# Nanobody substitutions against a DUF971 domain-containing protein

The target is a DUF971 domain-containing protein from Ignavibacteriota: MNISPVKINIKDSRYLCINWDDGSESMLQLANLRKSCPCASCVAEKLNKPATYIPLLASAQLTIKDIKMVGNYAIQLVWQDEHDTGIYTFDKLKEGEY

The starting nanobody, numbered sequentially along its chain: EVQLVESGGGLVRAGGSLRLSCAASLRSSDIRIVSMGWFRQDPGKEREFVAAIDGRGTSTSYPDSVKGRFTISKDNARNAVYLQMNNLKPEDTAVYYCAVIVLYDSSREYYFYWGQGTQVTVSS

Structure prediction before any mutation:
């Protein structure tokens, strides 16, 4: 897919807001992005937990430190607790799959 | 606002080298460069990522298709990024676009900007 963000900002310390190049917008909860981090470590951790497990996340785990471009298809979120291995694809971000 | 100027494209034989340049002009001291990169696209095809470097110039990223052949670097003094392309192949033929992510310090907003592109043609 050739969709790309034009603008990204954090709103109310809770939401990652993305304006896309097709004029649409996304508003995604930071807590959901962190809980659904797609990196290998996070995916493996979730597979070892029951489906009803709800993680308790500290403030630093829910605060964005930086955002990096990954290819033409994703961003990497860097969290204040230095977790930075999650690669979030534009397709999934736009569709709200996180 | 940000303006990007690409240069360095052209025609080269397979196995040759080219160096692309991209300079960013920032209109305000409120704007910091977070990342710069290169993308490429042929007409009718999807845009392909080629290389990225962070604003400090210390972290780089490449897809497997160019890793080991292409090198991105940054000129700390000029807000410029370079793409050294070695051992070029006909499949590297494309329009190459410079891209930048900036952060507006006062609003804490990230913006993505794209250059107009420069043609690279690799002949057999």
């Amino acid at each position: 897919m050739n969709i790309s963000p034009v603008k990204i900002n954090i709103k109310d310390s809770r939401y990652l807001c993305i304006n896309w190049d097709d004029g649409s917008e996304s508003m995604l909860q930071l807590a959901n992005l962190r809980k659904s981090c797609p990196c290998a470590s996070c995916v493996a951790e979730k597979l070892n937990k029951p489906a009803t497990y709800i993680p308790l996340l500290a403030s630093a785990q829910l605060t964005i430190k930086d955002i990096k471009m990954v290819g033409n298809y994703a961003i990497q979120l860097v969290w204040q607790d230095e977790h930075d291995t999650g690669i979030y694809t534009f397709d999934k971000l736009k569709e709200g799959e996180y | 606002e940000v303006q990007l100027v690409e240069s360095g494209g052209g025609l080269v034989r397979a196995g040759g080298s080219l160096r692309l340049s991209c300079a960013a002009s920032l209109r305000s001291s409120d704007i910091r460069i977070v990342s710069m990169g290169w993308f490429r696209q042929d007409p009718g095809k999807e845009r392909e990522f080629v290389a990225a470097i962070d604003g400090r110039g210390t972290s780089t990223s490449y897809p497997d298709s160019v890793k080991g052949r292409f090198t991105i670097s940054k000129d700390n003094a000029r807000n410029a990024v370079y793409l050294q392309m070695n051992n070029l192949k006909p499949e590297d033929t494309a329009v190459y676009y410079c891209a930048v992510i900036v952060l507006y310090d006062s609003s804490r907003e990230y913006y993505f900007y794209w250059g107009q592109g420069t043609q690279v043609t690799v002949s057999s």

All structures and outcomes here are computed predictions for the interface, not measurements.

## 1. I101V/Y110L

What happens when two CDR3 side chains shrink through I101V/Y110L?

Prediction: Binding is expected to weaken, so the starting design remains the reference. There, I101 rests against target M69, while Y110 lies against target I8 and I67 and forms a backbone hydrogen bond with I8. The candidate cannot be placed reliably on the target, and the pair alone does not show which substitution is responsible.

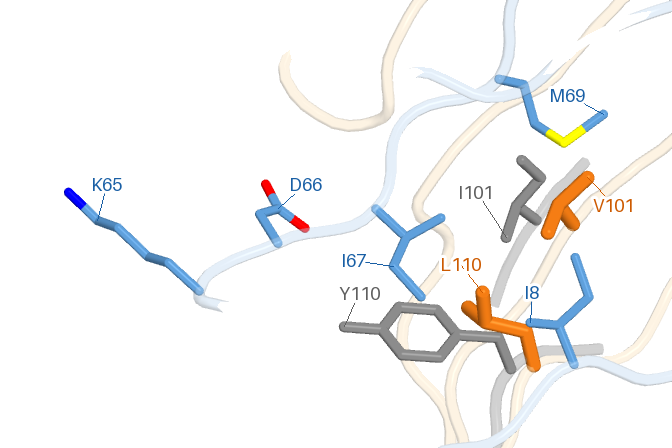
I101V/Y110L near target I8, I67 and M69, with old side chains gray, new ones orange and target residues blue. In every panel, a dashed line is a polar contact in that particular model; the text counts only contacts that most of the models share.

## 2. Y110L

How does Y110L fare by itself?

Prediction: It is predicted to bind much worse, again without a dependable pose. Leucine keeps the backbone groups that pair with target I8, so the likely problem is losing the broad ring that covers target I8 and I67.

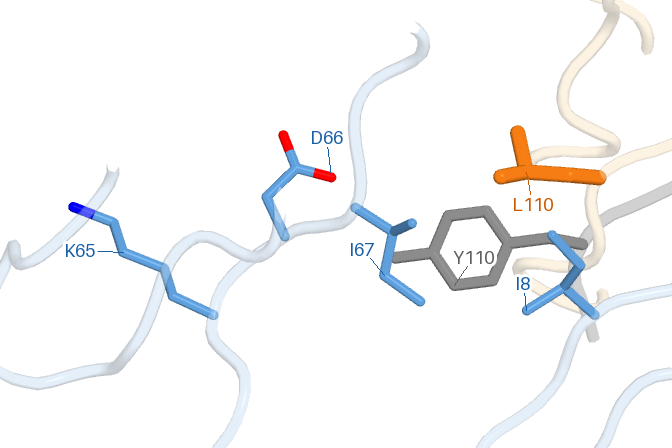
Y110L beside target I8, K65, D66 and I67.

## 3. F112Y

Does the CDR3 ring at 112 have room for a hydroxyl, as in F112Y?

Prediction: The substitution is expected to hurt. F112 sits among target P5, V6, I8 and M69, its backbone hydrogen-bonded to V6. With tyrosine, no clear binding arrangement emerges. A hydroxyl may crowd this nonpolar patch or be buried without a partner.

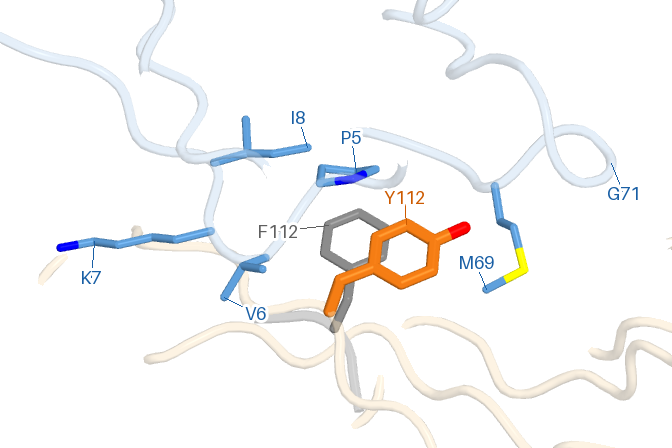
F112Y among target P5, V6, I8 and M69.

## 4. Y110W

What does a larger ring in CDR3 do, with Y110W?

Prediction: Predicted binding is greatly improved, and this candidate becomes the reference. W110 keeps the backbone bond to target I8 and the packing against I8 and I67, and also reaches target I64. Binder F112 gains contact with target I75. The wider indole probably covers this cluster of isoleucines more fully.

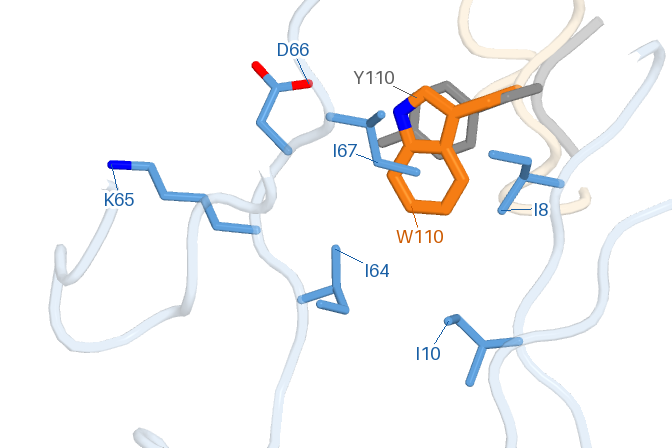
Y110W with target I8, I10, I64 and I67.

## 5. R108I

Can a hydrophobic residue replace arginine in CDR3, through R108I?

Prediction: This candidate is predicted to bind worse. R108 hydrogen-bonds to the backbone of target I64, whereas isoleucine only grazes target N9 and I10. Binder W110 picks up target I10, but F112 loses target I75. The position seems to need a long polar side chain that can reach the target's backbone.

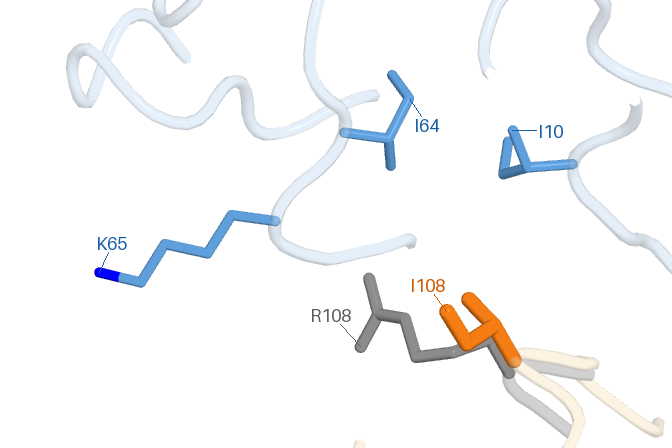
R108I near target I10, I64 and K65.

## 6. A52L/D54T/A99L/F112L

What follows from A52L/D54T in CDR2 together with A99L/F112L in CDR3?

Prediction: The combination is predicted to be strongly deleterious. In the reference, A52 and D54 brush target M69 and K68 respectively, A99 rests on M69, and F112 contacts target P5, V6, I8 and I75. The candidate has no trustworthy pose. Crowding around M69 and loss of the ring at 112 are both plausible causes, but neither is isolated.

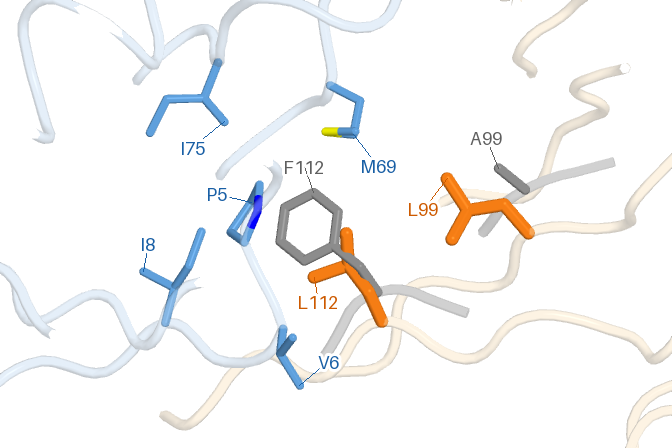
A99L/F112L with target P5, V6, I8, M69 and I75.

## 7. W110M

Could a flexible side chain serve in CDR3, with W110M?

Prediction: Predicted binding is sharply reduced. W110 spans target I8, I64 and I67, while methionine yields no convincing complex. Taken with Y110L, this suggests that hydrophobicity is not enough, and that the site favors a flat, rigid aromatic surface.

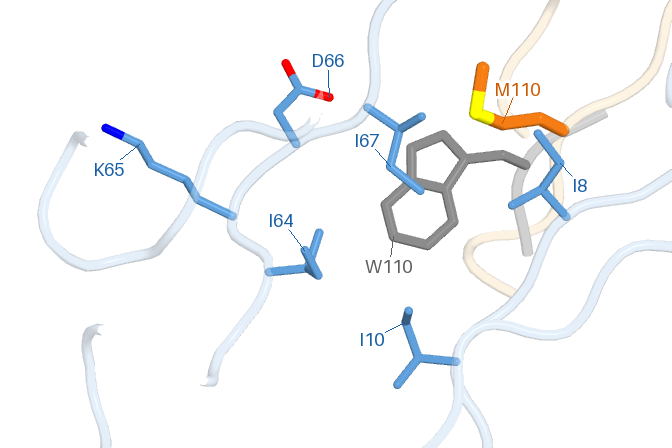
W110M beside target I8, I64 and I67.

## 8. V34S/S35Y

What is the effect of V34S/S35Y in CDR1?

Prediction: The pair is expected to help and is carried into the new reference. V34 only skims target D66 and I67, but S34 hydrogen-bonds to the I67 backbone. Y35 gives up serine's bond to the backbone of target M69 and instead lies against K68 and M69.

Elsewhere, binder R108 adds a bond to the backbone of target K65, and W110 gains target I10 and a hydrogen bond to D66. Binder R47 loses its bond to target S4. A small polar residue beside a ring plausibly suits this strand, which offers backbone groups and long side chains, though the credit cannot be divided.

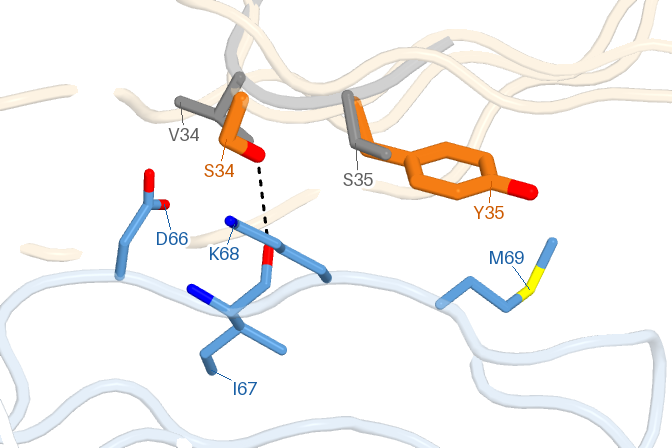
V34S/S35Y along target D66, I67, K68 and M69.

## 9. S34P/Y35M/D54E/E109K

How does the binder respond to S34P/Y35M/D54E/E109K, spread over all three CDRs?

Prediction: It is predicted to bind far worse, with no reliable pose. The substitutions remove the serine that bonds to target I67 and the ring on target K68 and M69. They also alter D54 and E109, which form salt bridges with target K68 and K7 respectively. A lysine facing K7 could be repelled, and proline could distort CDR1, but the effects are not separable.

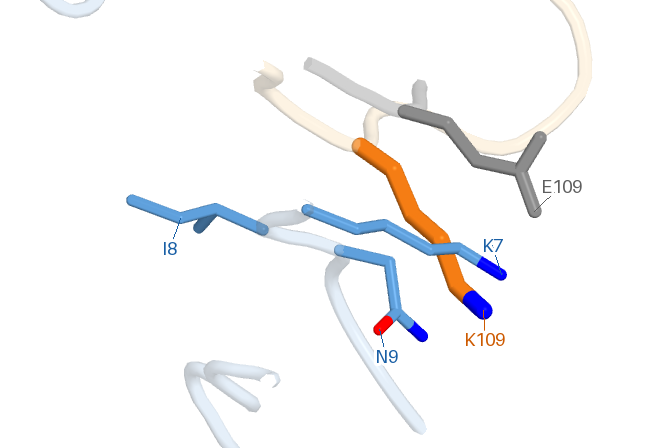
E109K near target K7, I8 and N9, with the candidate overlaid on the reference pose.

## 10. S34G/Y35P/A99S/Y111P

What about S34G/Y35P in CDR1 alongside A99S/Y111P in CDR3?

Prediction: These are expected to hurt badly. In the reference, S34 and Y35 engage target I67 through M69, A99 grazes M69, and Y111 leans on target K7. How the candidate would sit is unresolved. One possibility is that proline at 111 disturbs the backbone between W110 and F112, both of which hydrogen-bond to the target's strand. The CDR1 changes could matter just as much.

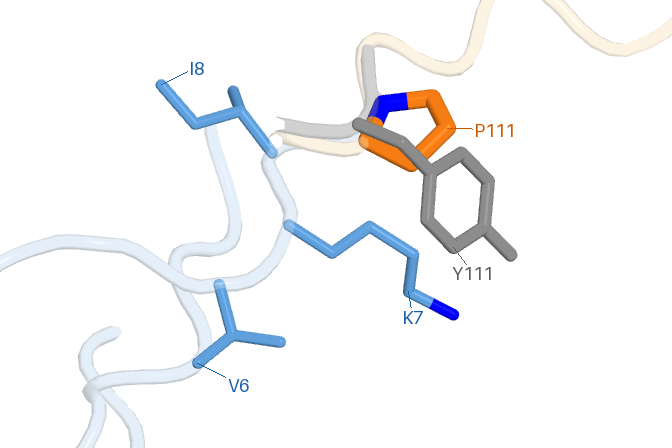
Y111P beside target V6, K7 and I8.

## 11. T58S

Does removing a methyl group in CDR2, with T58S, matter?

Prediction: Predicted binding is essentially unchanged, and the reference stays. Neither threonine nor serine makes lasting contact with the target, which probably explains the tolerance.

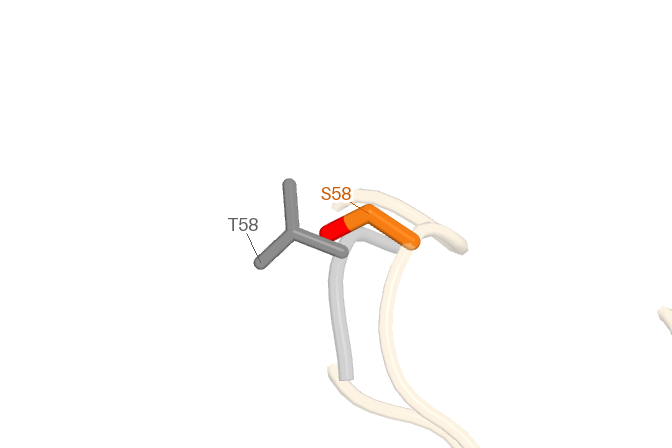
T58S, with no target residue close enough to be drawn.

## 12. S34A/Y35S/W110F/Y111E

What comes of S34A/Y35S in CDR1 with W110F/Y111E in CDR3?

Prediction: Binding is expected to fall steeply. A34 cannot make serine's bond to target I67, although S35 regains the bond to the M69 backbone and still touches K68. F110 keeps the backbone bond to target I8, but loses packing on I8, I10 and I64 and the hydrogen bond to D66. E111 still lies against target K7.

The framework shifts too: binder F39 leaves target G71 and N72, and R47 bonds to target Y73 instead of N72. Binder A52 and A99 settle onto target M69, apparently without making up the loss. Reduced coverage at 110 is a reasonable suspect, though it is not tested alone.

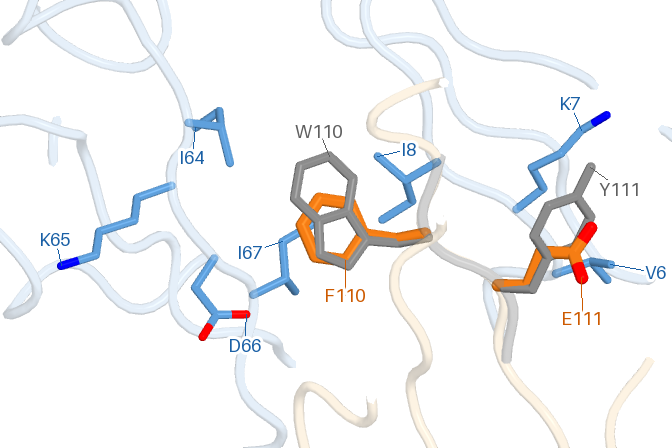
W110F/Y111E with target K7, I8, I64, D66 and I67.

## 13. S34R/R108L

What if CDR1 gains an arginine and CDR3 loses one, in S34R/R108L?

Prediction: The pair is predicted to be highly deleterious. R34 trades the bond to the target I67 backbone for a salt bridge with D66. L108 loses the bonds to the target I64 and K65 backbone and only brushes I8, N9 and I10.

Binder Y35 moves from target M69 to D66, I101 loses target K68, and W110 loses its bond to D66. The result echoes R108I, but the rearrangement around R34 may also contribute. A new salt bridge does not guarantee a better interface.

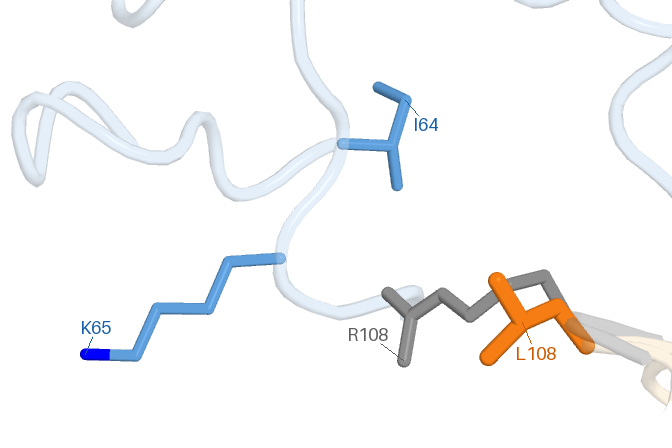
R108L near target I64 and K65.

## 14. Y111L

Is a ring needed in the CDR3 position changed by Y111L?

Prediction: The substitution is predicted to be neutral, so the reference is unchanged. Leucine rests against target K7 just as tyrosine does. Modest contact with the lysine's hydrocarbon stem seems sufficient here.

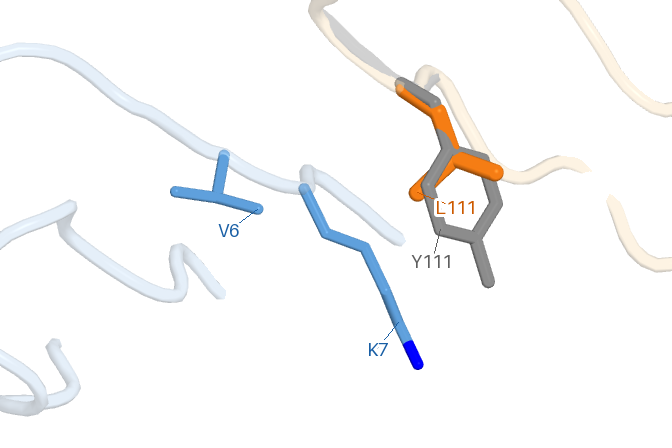
Y111L next to target V6 and K7.

## 15. T58S/D105E/E109V/Y111L

How does T58S in CDR2 combine with D105E/E109V/Y111L in CDR3?

Prediction: Predicted binding is improved, and all four substitutions enter the reference. Positions 58 and 105 make no persistent target contact before or after. V109 and L111 both lie against target K7, though the E109 salt bridge is gone. In CDR1, R32 gains a salt bridge with target D66, and S34 now hydrogen-bonds to D66.

T58S and Y111L are each neutral alone, which points to D105E, E109V or a joint effect. The contacts do not explain how these substitutions produce the gains in CDR1.

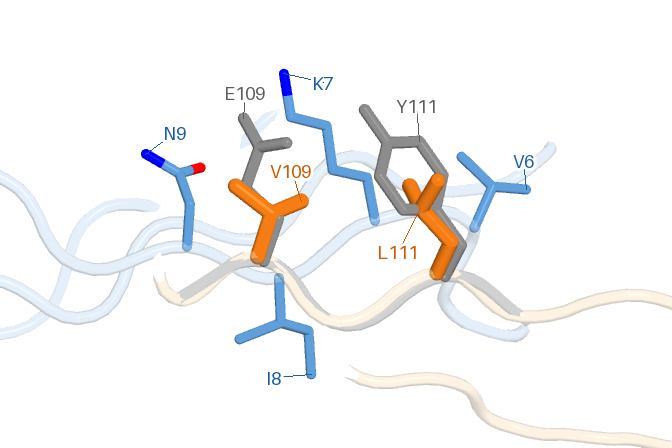
E109V/Y111L with target V6, K7, I8 and N9.

## 16. Y35V/A99V

What do valines in CDR1 and CDR3 do, with Y35V/A99V?

Prediction: The candidate is predicted to bind much worse. V35 keeps contact with target K68 but loses M69, and position 99 has no stable target contact with either side chain. Binder I101 loses target K68, and W114 loses M69. Gains appear for binder S34 with the target I67 backbone, R47 with S4 and V109 with N9. Thinner coverage of K68 and M69 probably outweighs them, although A99V could also disturb the binder's own packing.

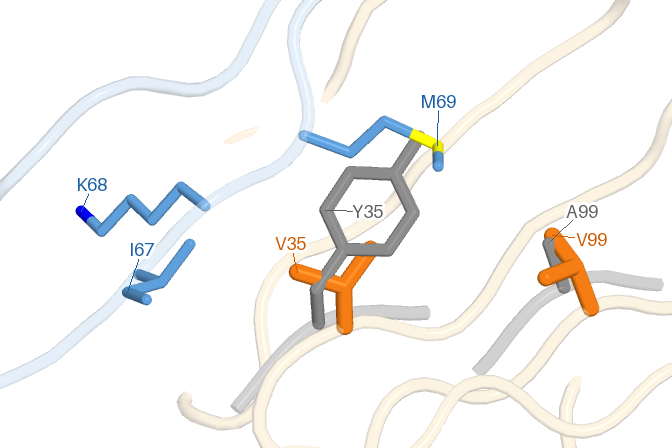
Y35V/A99V near target I67, K68 and M69.

## What this target wants from a binder

The best design is candidate 15, V34S/S35Y/T58S/D105E/E109V/Y110W/Y111L, which is predicted to bind far better than the start and has a confidently modelled interface: EVQLVESGGGLVRAGGSLRLSCAASLRSSDIRISYMGWFRQDPGKEREFVAAIDGRGSSTSYPDSVKGRFTISKDNARNAVYLQMNNLKPEDTAVYYCAVIVLYESSRVWLFYWGQGTQVTVSS

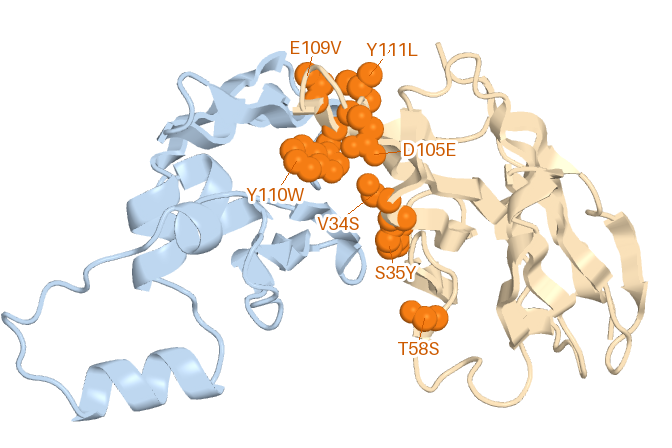
The final complex, with the target pale blue, the binder pale orange and side chains that differ from the start as orange spheres.

The predictions favor a CDR3 that pairs its backbone with target V6 and I8 through positions 112 and 110. Tryptophan is preferred at 110, covering target I8, I10, I64 and I67 and hydrogen-bonding to D66. Phenylalanine suits 112, among target P5, V6, I8 and M69, and arginine suits 108, reaching the backbone of target I64 and K65. Beside target K7, valine at 109 and leucine at 111 suffice.

Along target D66 through M69, the favored arrangement is a small polar residue at 34 and an aromatic one at 35, supported by salt bridges from binder R32 to D66 and binder D54 to K68. Binder I101 and W114 add packing on K68 and M69 respectively. Framework F39, R47 and F49 meet the target loop at G71 and N72, although they are never varied.

The predictions disfavor leucine or methionine at 110, tyrosine at 112 and an aliphatic residue at 108. Prolines in the contacting loops, removal of the ring from Y35, lysine at 109 and extra bulk at 99 also warrant caution, though that evidence comes only from combined substitutions.